# Mutating an antibody Fv against a putative pterin-4-alpha-carbinolamine dehydratase

The target, a putative pterin-4-alpha-carbinolamine dehydratase from Comamonadaceae: MNPIHQNRHALSATEIVTQLSKLNGEQAMGWLLIDGALEKSFNFKNFHETIGFVNAVAYICNTENHHPDLAVSYSKCTLRFCTHDFKSLSISDFFCASKVDALLS

The starting antibody Fv, heavy and light variable domains: VH: QVQLVQSGAEVKKPGASVKVSCKVSGYDFDDYWFHWVRQAPGKGLEWMGGFAPAEDVTIYAQKFQGRVTMTEDTSTDTAYMELSSLRSEDTAVYYCATTRLYKTDEDVEQPWGQGTLVTVSS VL: QSVVTQPPSVSAAPGQKVTISCSGSSSNIDFFFVSWYQQLPGTAPKLLIYDDDDRPSGIPDRFSGSKSGTSATLGITGLQTGDEADYYCGTWDFRILELVFGGGTKLTVL

Modelled complex:
Amino acid sequence: MNPIHQNRHALSATEIVTQLSKLNGEQAMGWLLIDGALEKSFNFKNFHETIGFVNAVAYICNTENHHPDLAVSYSKCTLRFCTHDFKSLSISDFFCASKVDALLS
Amino acid sequence: QVQLVQSGAEVKKPGASVKVSCKVSGYDFDDYWFHWVRQAPGKGLEWMGGFAPAEDVTIYAQKFQGRVTMTEDTSTDTAYMELSSLRSEDTAVYYCATTRLYKTDEDVEQPWGQGTLVTVSS
Amino acid sequence: QSVVTQPPSVSAAPGQKVTISCSGSSSNIDFFFVSWYQQLPGTAPKLLIYDDDDRPSGIPDRFSGSKSGTSATLGITGLQTGDEADYYCGTWDFRILELVFGGGTKLTVL
């Protein structure tokens, strides 16, 4: 059992800023805060690669028992993480986002 | 009781650099976000940037990016702000200030330093 | 222009109530907690309100904070001459990833 899911709480403003800075580091195309959620769009050459990425994300998120909203098209996947119980952000949102970024490194 | 004690006033010429220190006493240095805020004579508060030592995070305000460096010495519990390529409009009182890094149920103590006047004149 | 805005001045008589507004947007006041600071003449700013409406120990309950949407308000009741100061709101903004202050409000007690 992943202990992150046992310790759900809404992050403070300072914690959100801290975690967002750590998550994005110096990357030019980082995660954004949009309407209370942590959002990033990922672009691919074709649908095969796009769906491959979606499947990898699903595997990570099933393992962590924490799931994003996805919008998937031919060559693009947009992920939105939030903690629906709070309609806000928790450490789980940032942890899963970091695991997703690691897929492409 | 947490206290922030800053270094003394400085007079600098245009093009020089200044390094202001802020010594923390009375509490754990790692519990805070540290901010540098300046105030030109007769003007409002202007955030320059800040850092959280416990999380190894530093953010500089875009206006100062490339001219400002913020560092710390955890062995002496001292924060530093260095501003380079000084101009006359950098004349201001420079404050260090704190906010709590993590949410807590306890009463929040978030003090400011006494301020350091930096005068830039030729 | 400041990312968040405050009226430049307010005034009221001793014993009266005054409010000071702080107007922002969905990327700052609506999203993050707001803090309020008092700066007495010739001194460093002092925290009055944090987390929108919480008071640090030693701040009397005649100082209050509230927030609705993109606007935050500092309320001061029972005005005293010692309340003459500059008042600043502060919050984070996630679009620029900076701490932002309002331009400040000078309170005069007549």
């Amino acid at each position: 059992m992943n202990p992150i899911h046992q310790n759900r709480h809404a992050l403070s403003a300072t914690e959100i800023v801290t975690q967002l800075s750590k998550l994005n580091g110096e990357q030019a195309m980082g995660w954004l805060l949009i309407d209370g959620a942590l959002e990033k769009s990922f672009n691919f050459k074709n649908f095969h690669e796009t769906i491959g990425f979606v499947n990898a994300v699903a595997y990570i998120c099933n393992t962590e028992n924490h799931h994003p909203d996805l919008a998937v098209s031919y060559s693009k996947c947009t992920l939105r993480f939030c903690t629906h119980d709070f309609k806000s952000l928790s450490i789980s949102d940032f942890f899963c986002a970091s695991k997703v970024d690691a897929l492409l490194s | 009781q947490v206290q922030l004690v800053q270094s003394g006033a400085e007079v600098k010429k245009p093009g020089a650099s200044v390094k202001v220190s802020c010594k923390v006493s009375g509490y754990d240095f790692d519990d805070y976000w540290f901010h540098w805020v300046r105030q030109a004579p007769g003007k409002g508060l202007e955030w320059m940037g800040g850092f959280a030592p416990a999380e190894d995070v530093t953010i500089y305000a875009q206006k100062f990016q490339g001219r400002v460096t913020m560092t710390e010495d955890t062995s002496t519990d001292t924060a530093y702000m260095e501003l380079s390529s000084l101009r006359s409009e950098d004349t201001a009182v420079y404050y260090c200030a704190t906010t709590r890094l993590y949410k807590t149920d306890e009463d929040v103590e978030q003090p400011w330093g006494q301020g350091t006047l930096v005068t830039v004149s030729s | 222009q400041s990312v968040v805005t405050q009226p430049p001045s307010v005034s009221a008589a001793p014993g009266q109530k005054v409010t000071i507004s702080c107007s922002g947007s969905s990327s700052n006041i609506d999203f993050f907690f707001v803090s309020w600071y008092q700066q007495l003449p010739g001194t460093a700013p002092k925290l009055l309100i944090y987390d929108d409406d919480d008071r640090p120990s030693g701040i009397p309950d005649r100082f209050s904070g509230s927030k609705s949407g993109t606007s935050a308000t500092l309320g001061i009741t029972g005005l005293q001459t010692g309340d003459e100061a500059d008042y600043y709101c502060g919050t984070w903004d996630f679009r620029i990833l900076e701490l932002v202050f309002g331009g400040g409000t000078k309170l005069t007690v007549l």

The site is the target helix from A13 to K22, the preceding loop from A10 to S12, and a neighboring strand and loop from L33 to D35. Numbering is sequential along each chain and follows no antibody scheme.

At the start, heavy W33, E55, V57, I59, L101 and Y102 meet the helix, with a hydrogen bond from heavy W33 to target T18 and a salt bridge from heavy E55 to target K22. Light F31, F32, W92, F94 and L97 cover a largely nonpolar patch around target I16, V17 and L33.

All structures here are computed, and outcomes come from scoring their interfaces rather than from experiment. Each candidate is built on and compared with the template, the best design so far.

## 1. Light F32→L

Light F32→L, in CDR-L1, scores far above the starting design. The phenylalanine lies against target A13, I16 and V17, whereas leucine reaches only A13 and I16. Nearby, light W92 gains packing and a hydrogen bond with target T14, light L97 moves from target V17 to L20, and light F31 leaves target L33. The smaller side chain may let the light chain settle more favorably on the helix. This candidate becomes the template.

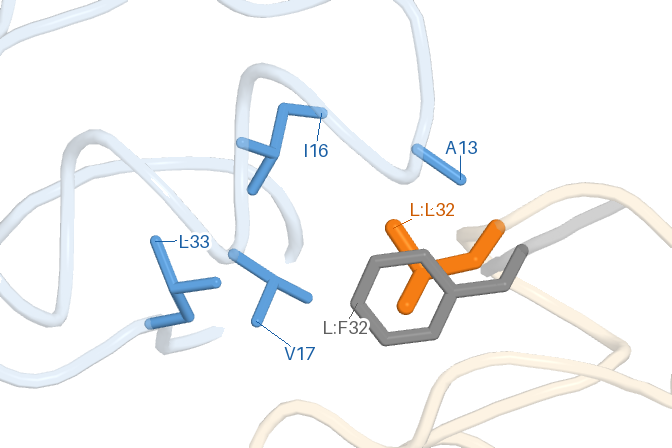
Light F32→L beside target A13, I16, V17 and L33, with the old side chain gray, the new one orange and the target blue. Here and below, any dashes link polar atoms that lie close in one sampled model; the description keeps to bonds found in a majority of the models.

## 2. Heavy A52→S

Heavy A52→S is predicted to be harmless but brings no gain. Neither residue at this CDR-H2 position holds a steady contact with the target, so the added hydroxyl has no evident partner there. The template keeps alanine.

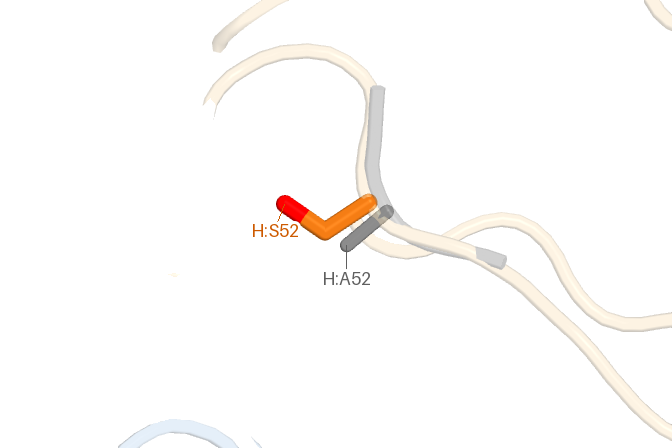
Heavy A52→S, with no target residue near enough to draw.

## 3. Heavy L101→P

With heavy L101→P, the candidate is expected to be a much weaker binder. In the template, this CDR-H3 leucine makes a backbone hydrogen bond to target S12. The proline variant cannot be placed reliably on the target, so its contacts are unknown. Proline lacks an amide hydrogen and restricts the backbone, and either property could disturb the loop's fit. The mutation is discarded.

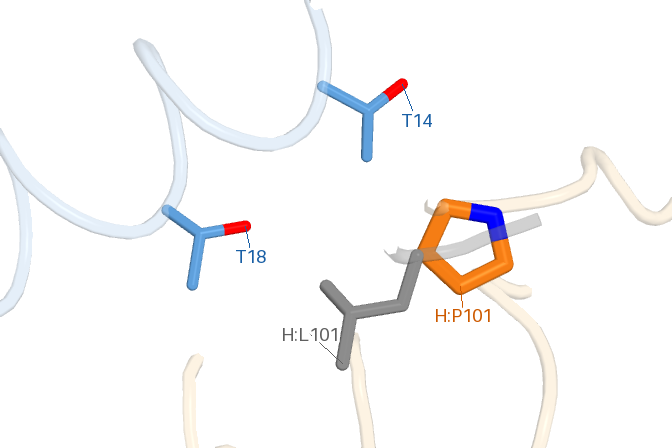
Heavy L101→P near target T14 and T18.

## 4. Light F33→Y

Light F33→Y scores level with the template. In CDR-L1, phenylalanine rests on target A13, while tyrosine rests on the adjacent S12. One contact at the start of the helix replaces another, apparently an even exchange, and phenylalanine stays.

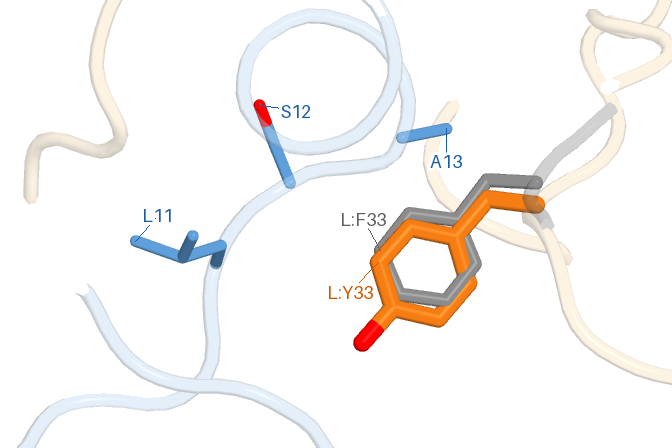
Light F33→Y beside target L11, S12 and A13.

## 5. Heavy V57→L

Heavy V57→L is far inferior by the score. Valine in CDR-H2 packs against target T18 and K22, and leucine exchanges K22 for S21. Heavy E55 picks up packing with target K22, and light F33 with target S12. These modest shifts do not explain so large a drop, although leucine's bulk may be awkward against the helix. The template is unchanged.

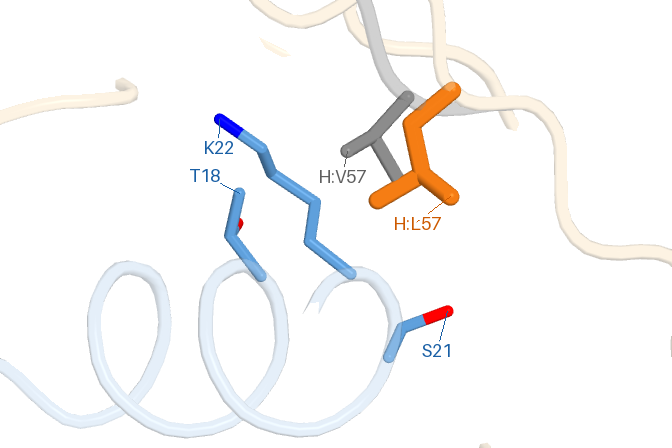
Heavy V57→L beside target T18, S21 and K22.

## 6. Heavy L101→P and light D30→N

Together, heavy L101→P and light D30→N score far below the template. Before mutation, heavy L101 has its backbone bond to target S12, and light D30 in CDR-L1 has no stable contact. Afterward, the complex has no trustworthy arrangement. The proline does the same alone in candidate 3, so it is the likely cause, and little can be learned about the asparagine. Neither is retained.

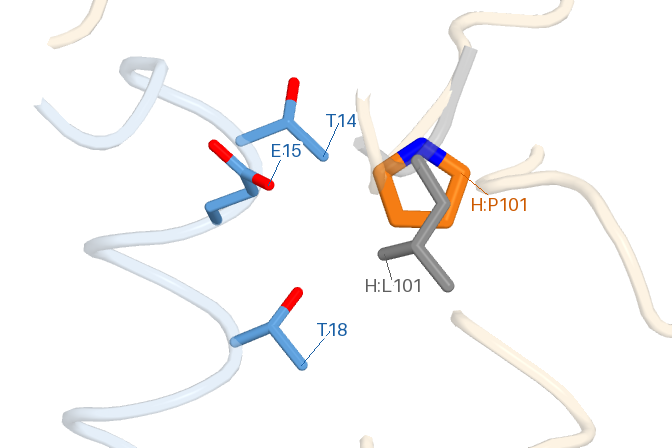
Heavy L101→P near target T14, E15 and T18.

## 7. Heavy D28→S

Heavy D28→S leaves the score essentially unchanged. This CDR-H1 position makes no lasting target contact with either side chain, which may be why losing its negative charge matters so little. Aspartate remains.

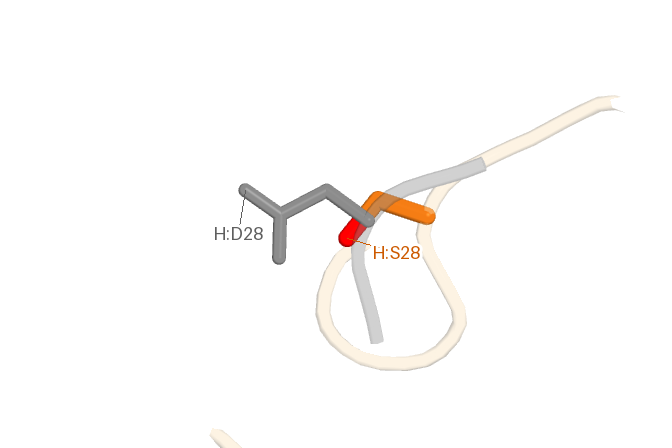
Heavy D28→S, with no target residue within drawing range.

## 8. Heavy W33→F

Heavy W33→F is predicted to be helpful. The CDR-H1 tryptophan packs against target T14 and hydrogen-bonds to T18. Phenylalanine keeps the packing but cannot form that bond, while light L97 regains contact with target V17. A smaller ring plausibly allows a closer fit that outweighs the lost hydrogen bond. The mutation joins light F32→L in the template.

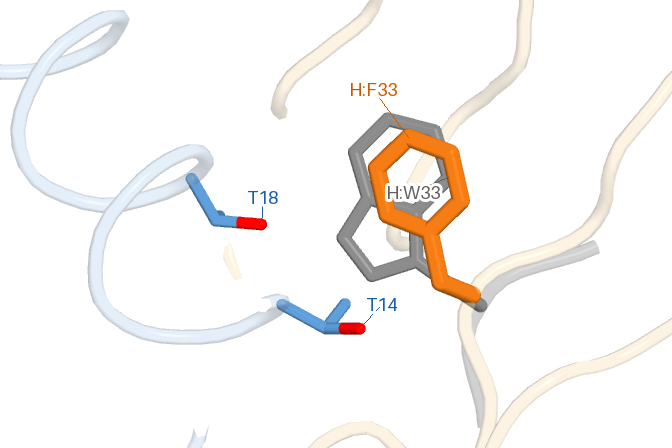
Heavy W33→F beside target T14 and T18.

## 9. Heavy D31→N and light I29→K

The candidate carrying heavy D31→N and light I29→K is superior by the score. Neither position, in CDR-H1 and CDR-L1 respectively, touches the target steadily before or after. Elsewhere, heavy F33 now reaches target T18, and heavy R100 and L101 form backbone hydrogen bonds to target T14. Light L32 and W92 leave target A13, and light W92 loses its bond to T14.

The helix thus appears to engage the heavy chain more closely. The effect is presumably indirect, through loop shape or the more positive charge, and cannot be assigned to either mutation alone. Both enter the template.

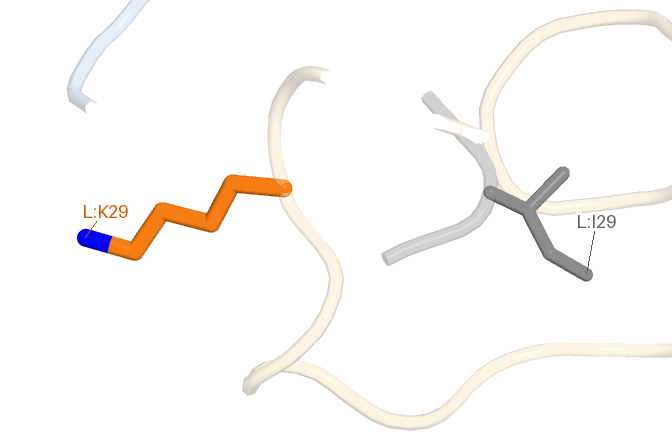
Light I29→K, with the old binder overlaid on the new pose and no target residue close enough to show.

## 10. Heavy E55→Y and light F94→L

Combining heavy E55→Y with light F94→L is predicted to be harmful. The CDR-H2 tyrosine keeps contact with target T18, packs on K22 and hydrogen-bonds to Q19, but cannot preserve the salt bridge. In CDR-L3, phenylalanine spans target I16, V17, L20 and L33, whereas leucine reaches only L33.

Heavy A52, L101 and K103 gain packing with target T18, E15 and L11, respectively. However, heavy F33 leaves target T18, and the backbone bonds from heavy L101 to target T14 and from heavy K103 to target E15 disappear. Lost charge pairing and reduced nonpolar coverage could each contribute. Both mutations are dropped.

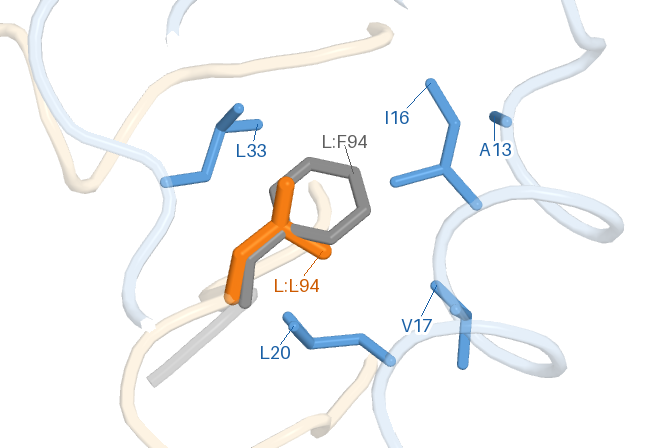
Light F94→L beside target A13, I16, V17, L20 and L33.

## 11. Light W92→Q

Light W92→Q scores below the template. Both side chains touch target V17 from CDR-L3, but the heavy chain's contacts change. Heavy R100 and L101 lose their backbone bonds to target T14, and heavy F33 leaves target T18, while heavy T99 gains a hydrogen bond to T14. The broad indole ring may support the surrounding interface in a way that flexible glutamine cannot. Tryptophan stays.

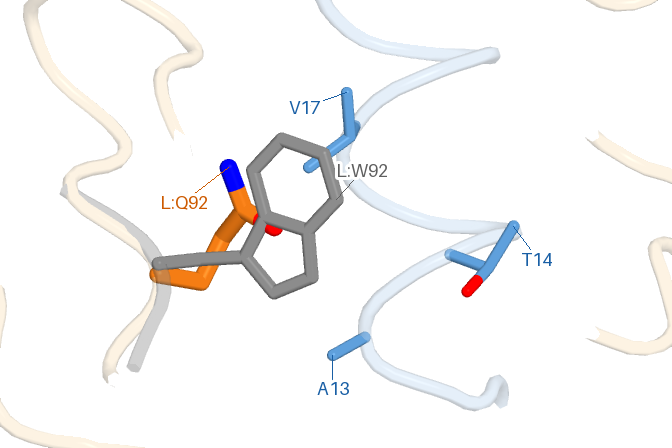
Light W92→Q beside target A13, T14 and V17.

## 12. Heavy F33→N and heavy Y102→H

Heavy F33→N with heavy Y102→H yields what is expected to be a weaker binder. Asparagine packs against and hydrogen-bonds to target T14, but gives up the ring's contact with T18. Histidine in CDR-H3 keeps tyrosine's packing on target E15 and adds a hydrogen bond. Heavy K103 gains contact with target L11, while heavy L101 loses both packing and its backbone bond at target T14.

The new polar contacts apparently do not repay these losses, though the two mutations cannot be judged separately. Neither is carried forward.

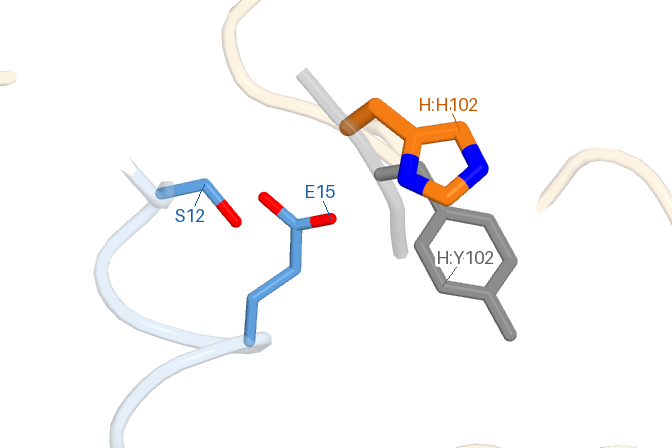
Heavy Y102→H beside target S12 and E15.

## 13. Heavy R100→N and light D30→H

Heavy R100→N and light D30→H are predicted to be harmless as a pair, with no advantage. Asparagine preserves arginine's hydrogen bond to target T14, as is reasonable for a bond made through the CDR-H3 backbone. Light D30 only grazes target L33, I34 and D35, while histidine rests against D35 and G36 at the edge of the site. The template stands.

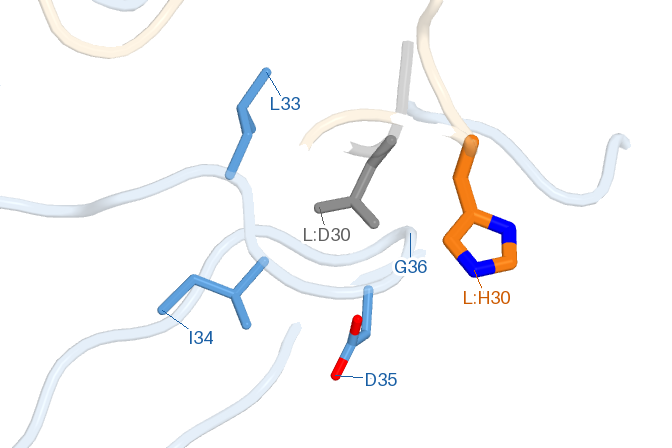
Light D30→H beside target L33, I34, D35 and G36.

## 14. Heavy V57→D

The score hardly moves with heavy V57→D. Aspartate keeps valine's contact with target K22 and trades packing on T18 for a hydrogen bond to S21. Light F94 also loses target L20. Since aspartate is tolerated and leucine is not, this position may depend more on compactness than on hydrophobicity. Valine is kept.

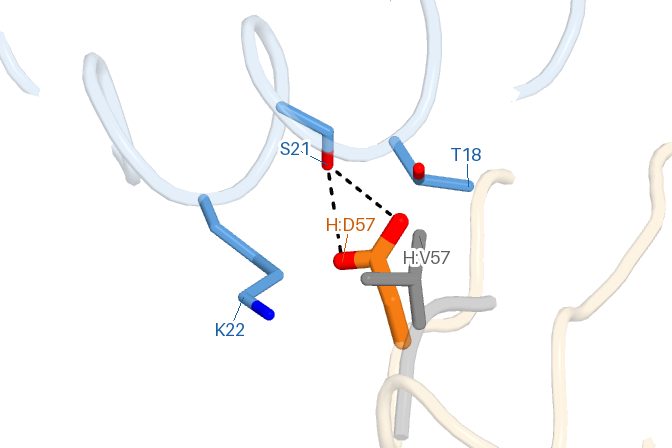
Heavy V57→D beside target T18, S21 and K22.

## 15. Light F94→Y

Light F94→Y scores on a par with the template. Tyrosine covers target I16, V17, L20 and L33 just as phenylalanine does, although heavy I59 loses contact with target S21. The shared ring seems to do the work, with no evident benefit from the hydroxyl. The mutation is not adopted.

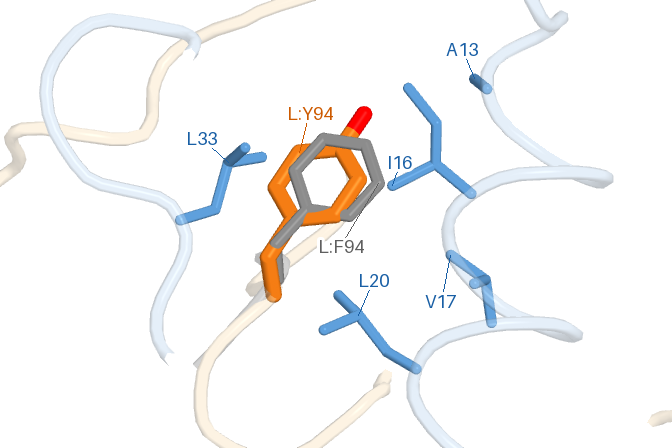
Light F94→Y beside target A13, I16, V17, L20 and L33.

## 16. Light D30→N

On its own, light D30→N is predicted to be neutral. Where aspartate merely brushes target L33 to D35, asparagine packs against L33 and hydrogen-bonds to the backbone of L33 and D35. Bonds at an exposed edge may do little more than replace bonds to water. The result also supports proline as the cause of the drop in candidate 6. The template keeps aspartate.

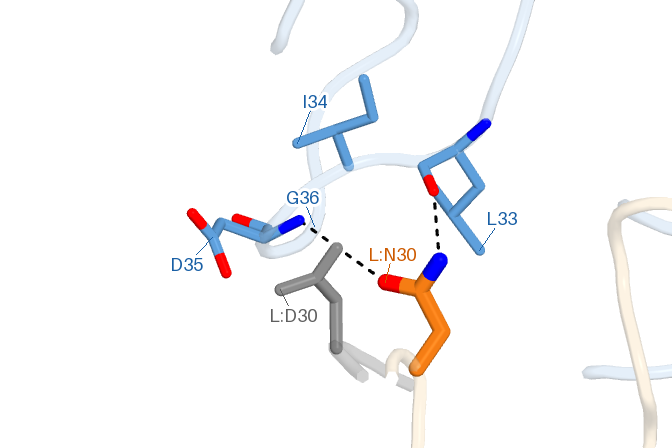
Light D30→N beside target L33, I34, D35 and G36.

## 17. Light W92→L

Light W92→L is inferior by the score. Leucine keeps the contact with target V17 and adds one with A13, so the contacts do not explain the decline. Both polar glutamine and nonpolar leucine fall short, suggesting that tryptophan's size or flat shape matters here. The mutation is set aside.

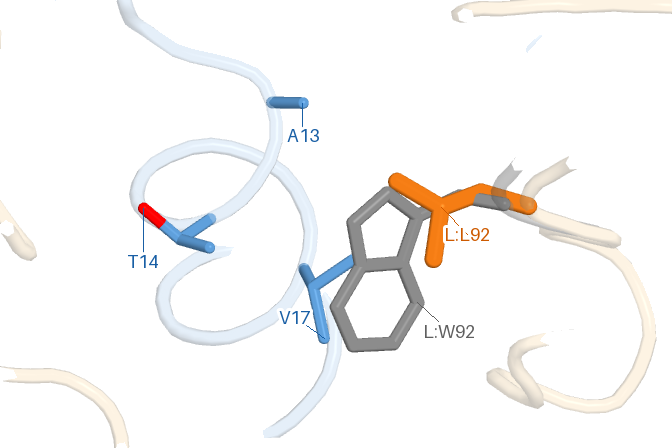
Light W92→L beside target A13, T14 and V17.

## The final design

The best design overall is candidate 9, carrying heavy D31→N and W33→F with light I29→K and F32→L. It scores far above the start, and its interface is predicted with confidence.

Its sequences: VH: QVQLVQSGAEVKKPGASVKVSCKVSGYDFDNYFFHWVRQAPGKGLEWMGGFAPAEDVTIYAQKFQGRVTMTEDTSTDTAYMELSSLRSEDTAVYYCATTRLYKTDEDVEQPWGQGTLVTVSS VL: QSVVTQPPSVSAAPGQKVTISCSGSSSNKDFLFVSWYQQLPGTAPKLLIYDDDDRPSGIPDRFSGSKSGTSATLGITGLQTGDEADYYCGTWDFRILELVFGGGTKLTVL

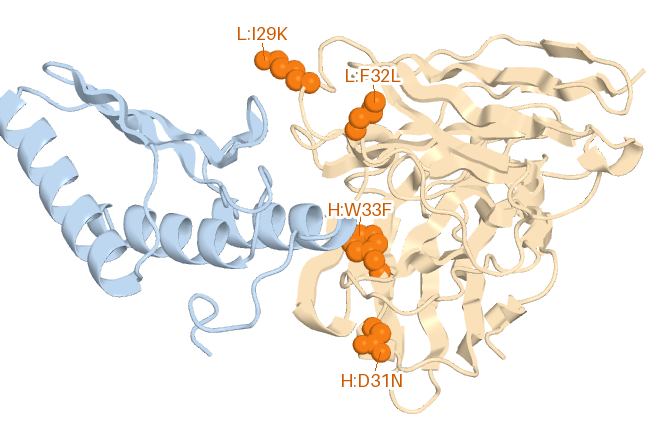
The final complex, with the target pale blue, the binder pale orange and the side chains that differ from the start as orange spheres.

## What this target wants from a binder

The predictions favor aromatic coverage of the helix's nonpolar patch. Light 92 does best as tryptophan on target V17, and light 94 accepts phenylalanine or tyrosine across target I16, V17, L20 and L33. Light F33 and L97 extend this coverage from target A13 to S21. Larger is not always better, however: leucine is preferred to phenylalanine at light 32, and phenylalanine to tryptophan at heavy 33, over target T14 and T18.

At the start of the helix, the favored design uses backbone hydrogen bonds from heavy R100, L101 and K103 to target S12, T14 and E15, with heavy Y102 resting on E15. At the other end, it pairs heavy E55 with target K22, places heavy I59 on target S21, and keeps a compact residue at heavy 57, where valine and aspartate both serve.

The predictions argue most strongly against proline at heavy 101 and leucine at heavy 57, and also against glutamine or leucine at light 92. Replacements at heavy 55 and light 94 together, or heavy 33 and 102 together, fare worse, though individual blame is uncertain. Added hydrogen bonds alone give no reliable predicted gain, and overall fit along the helix appears to matter more.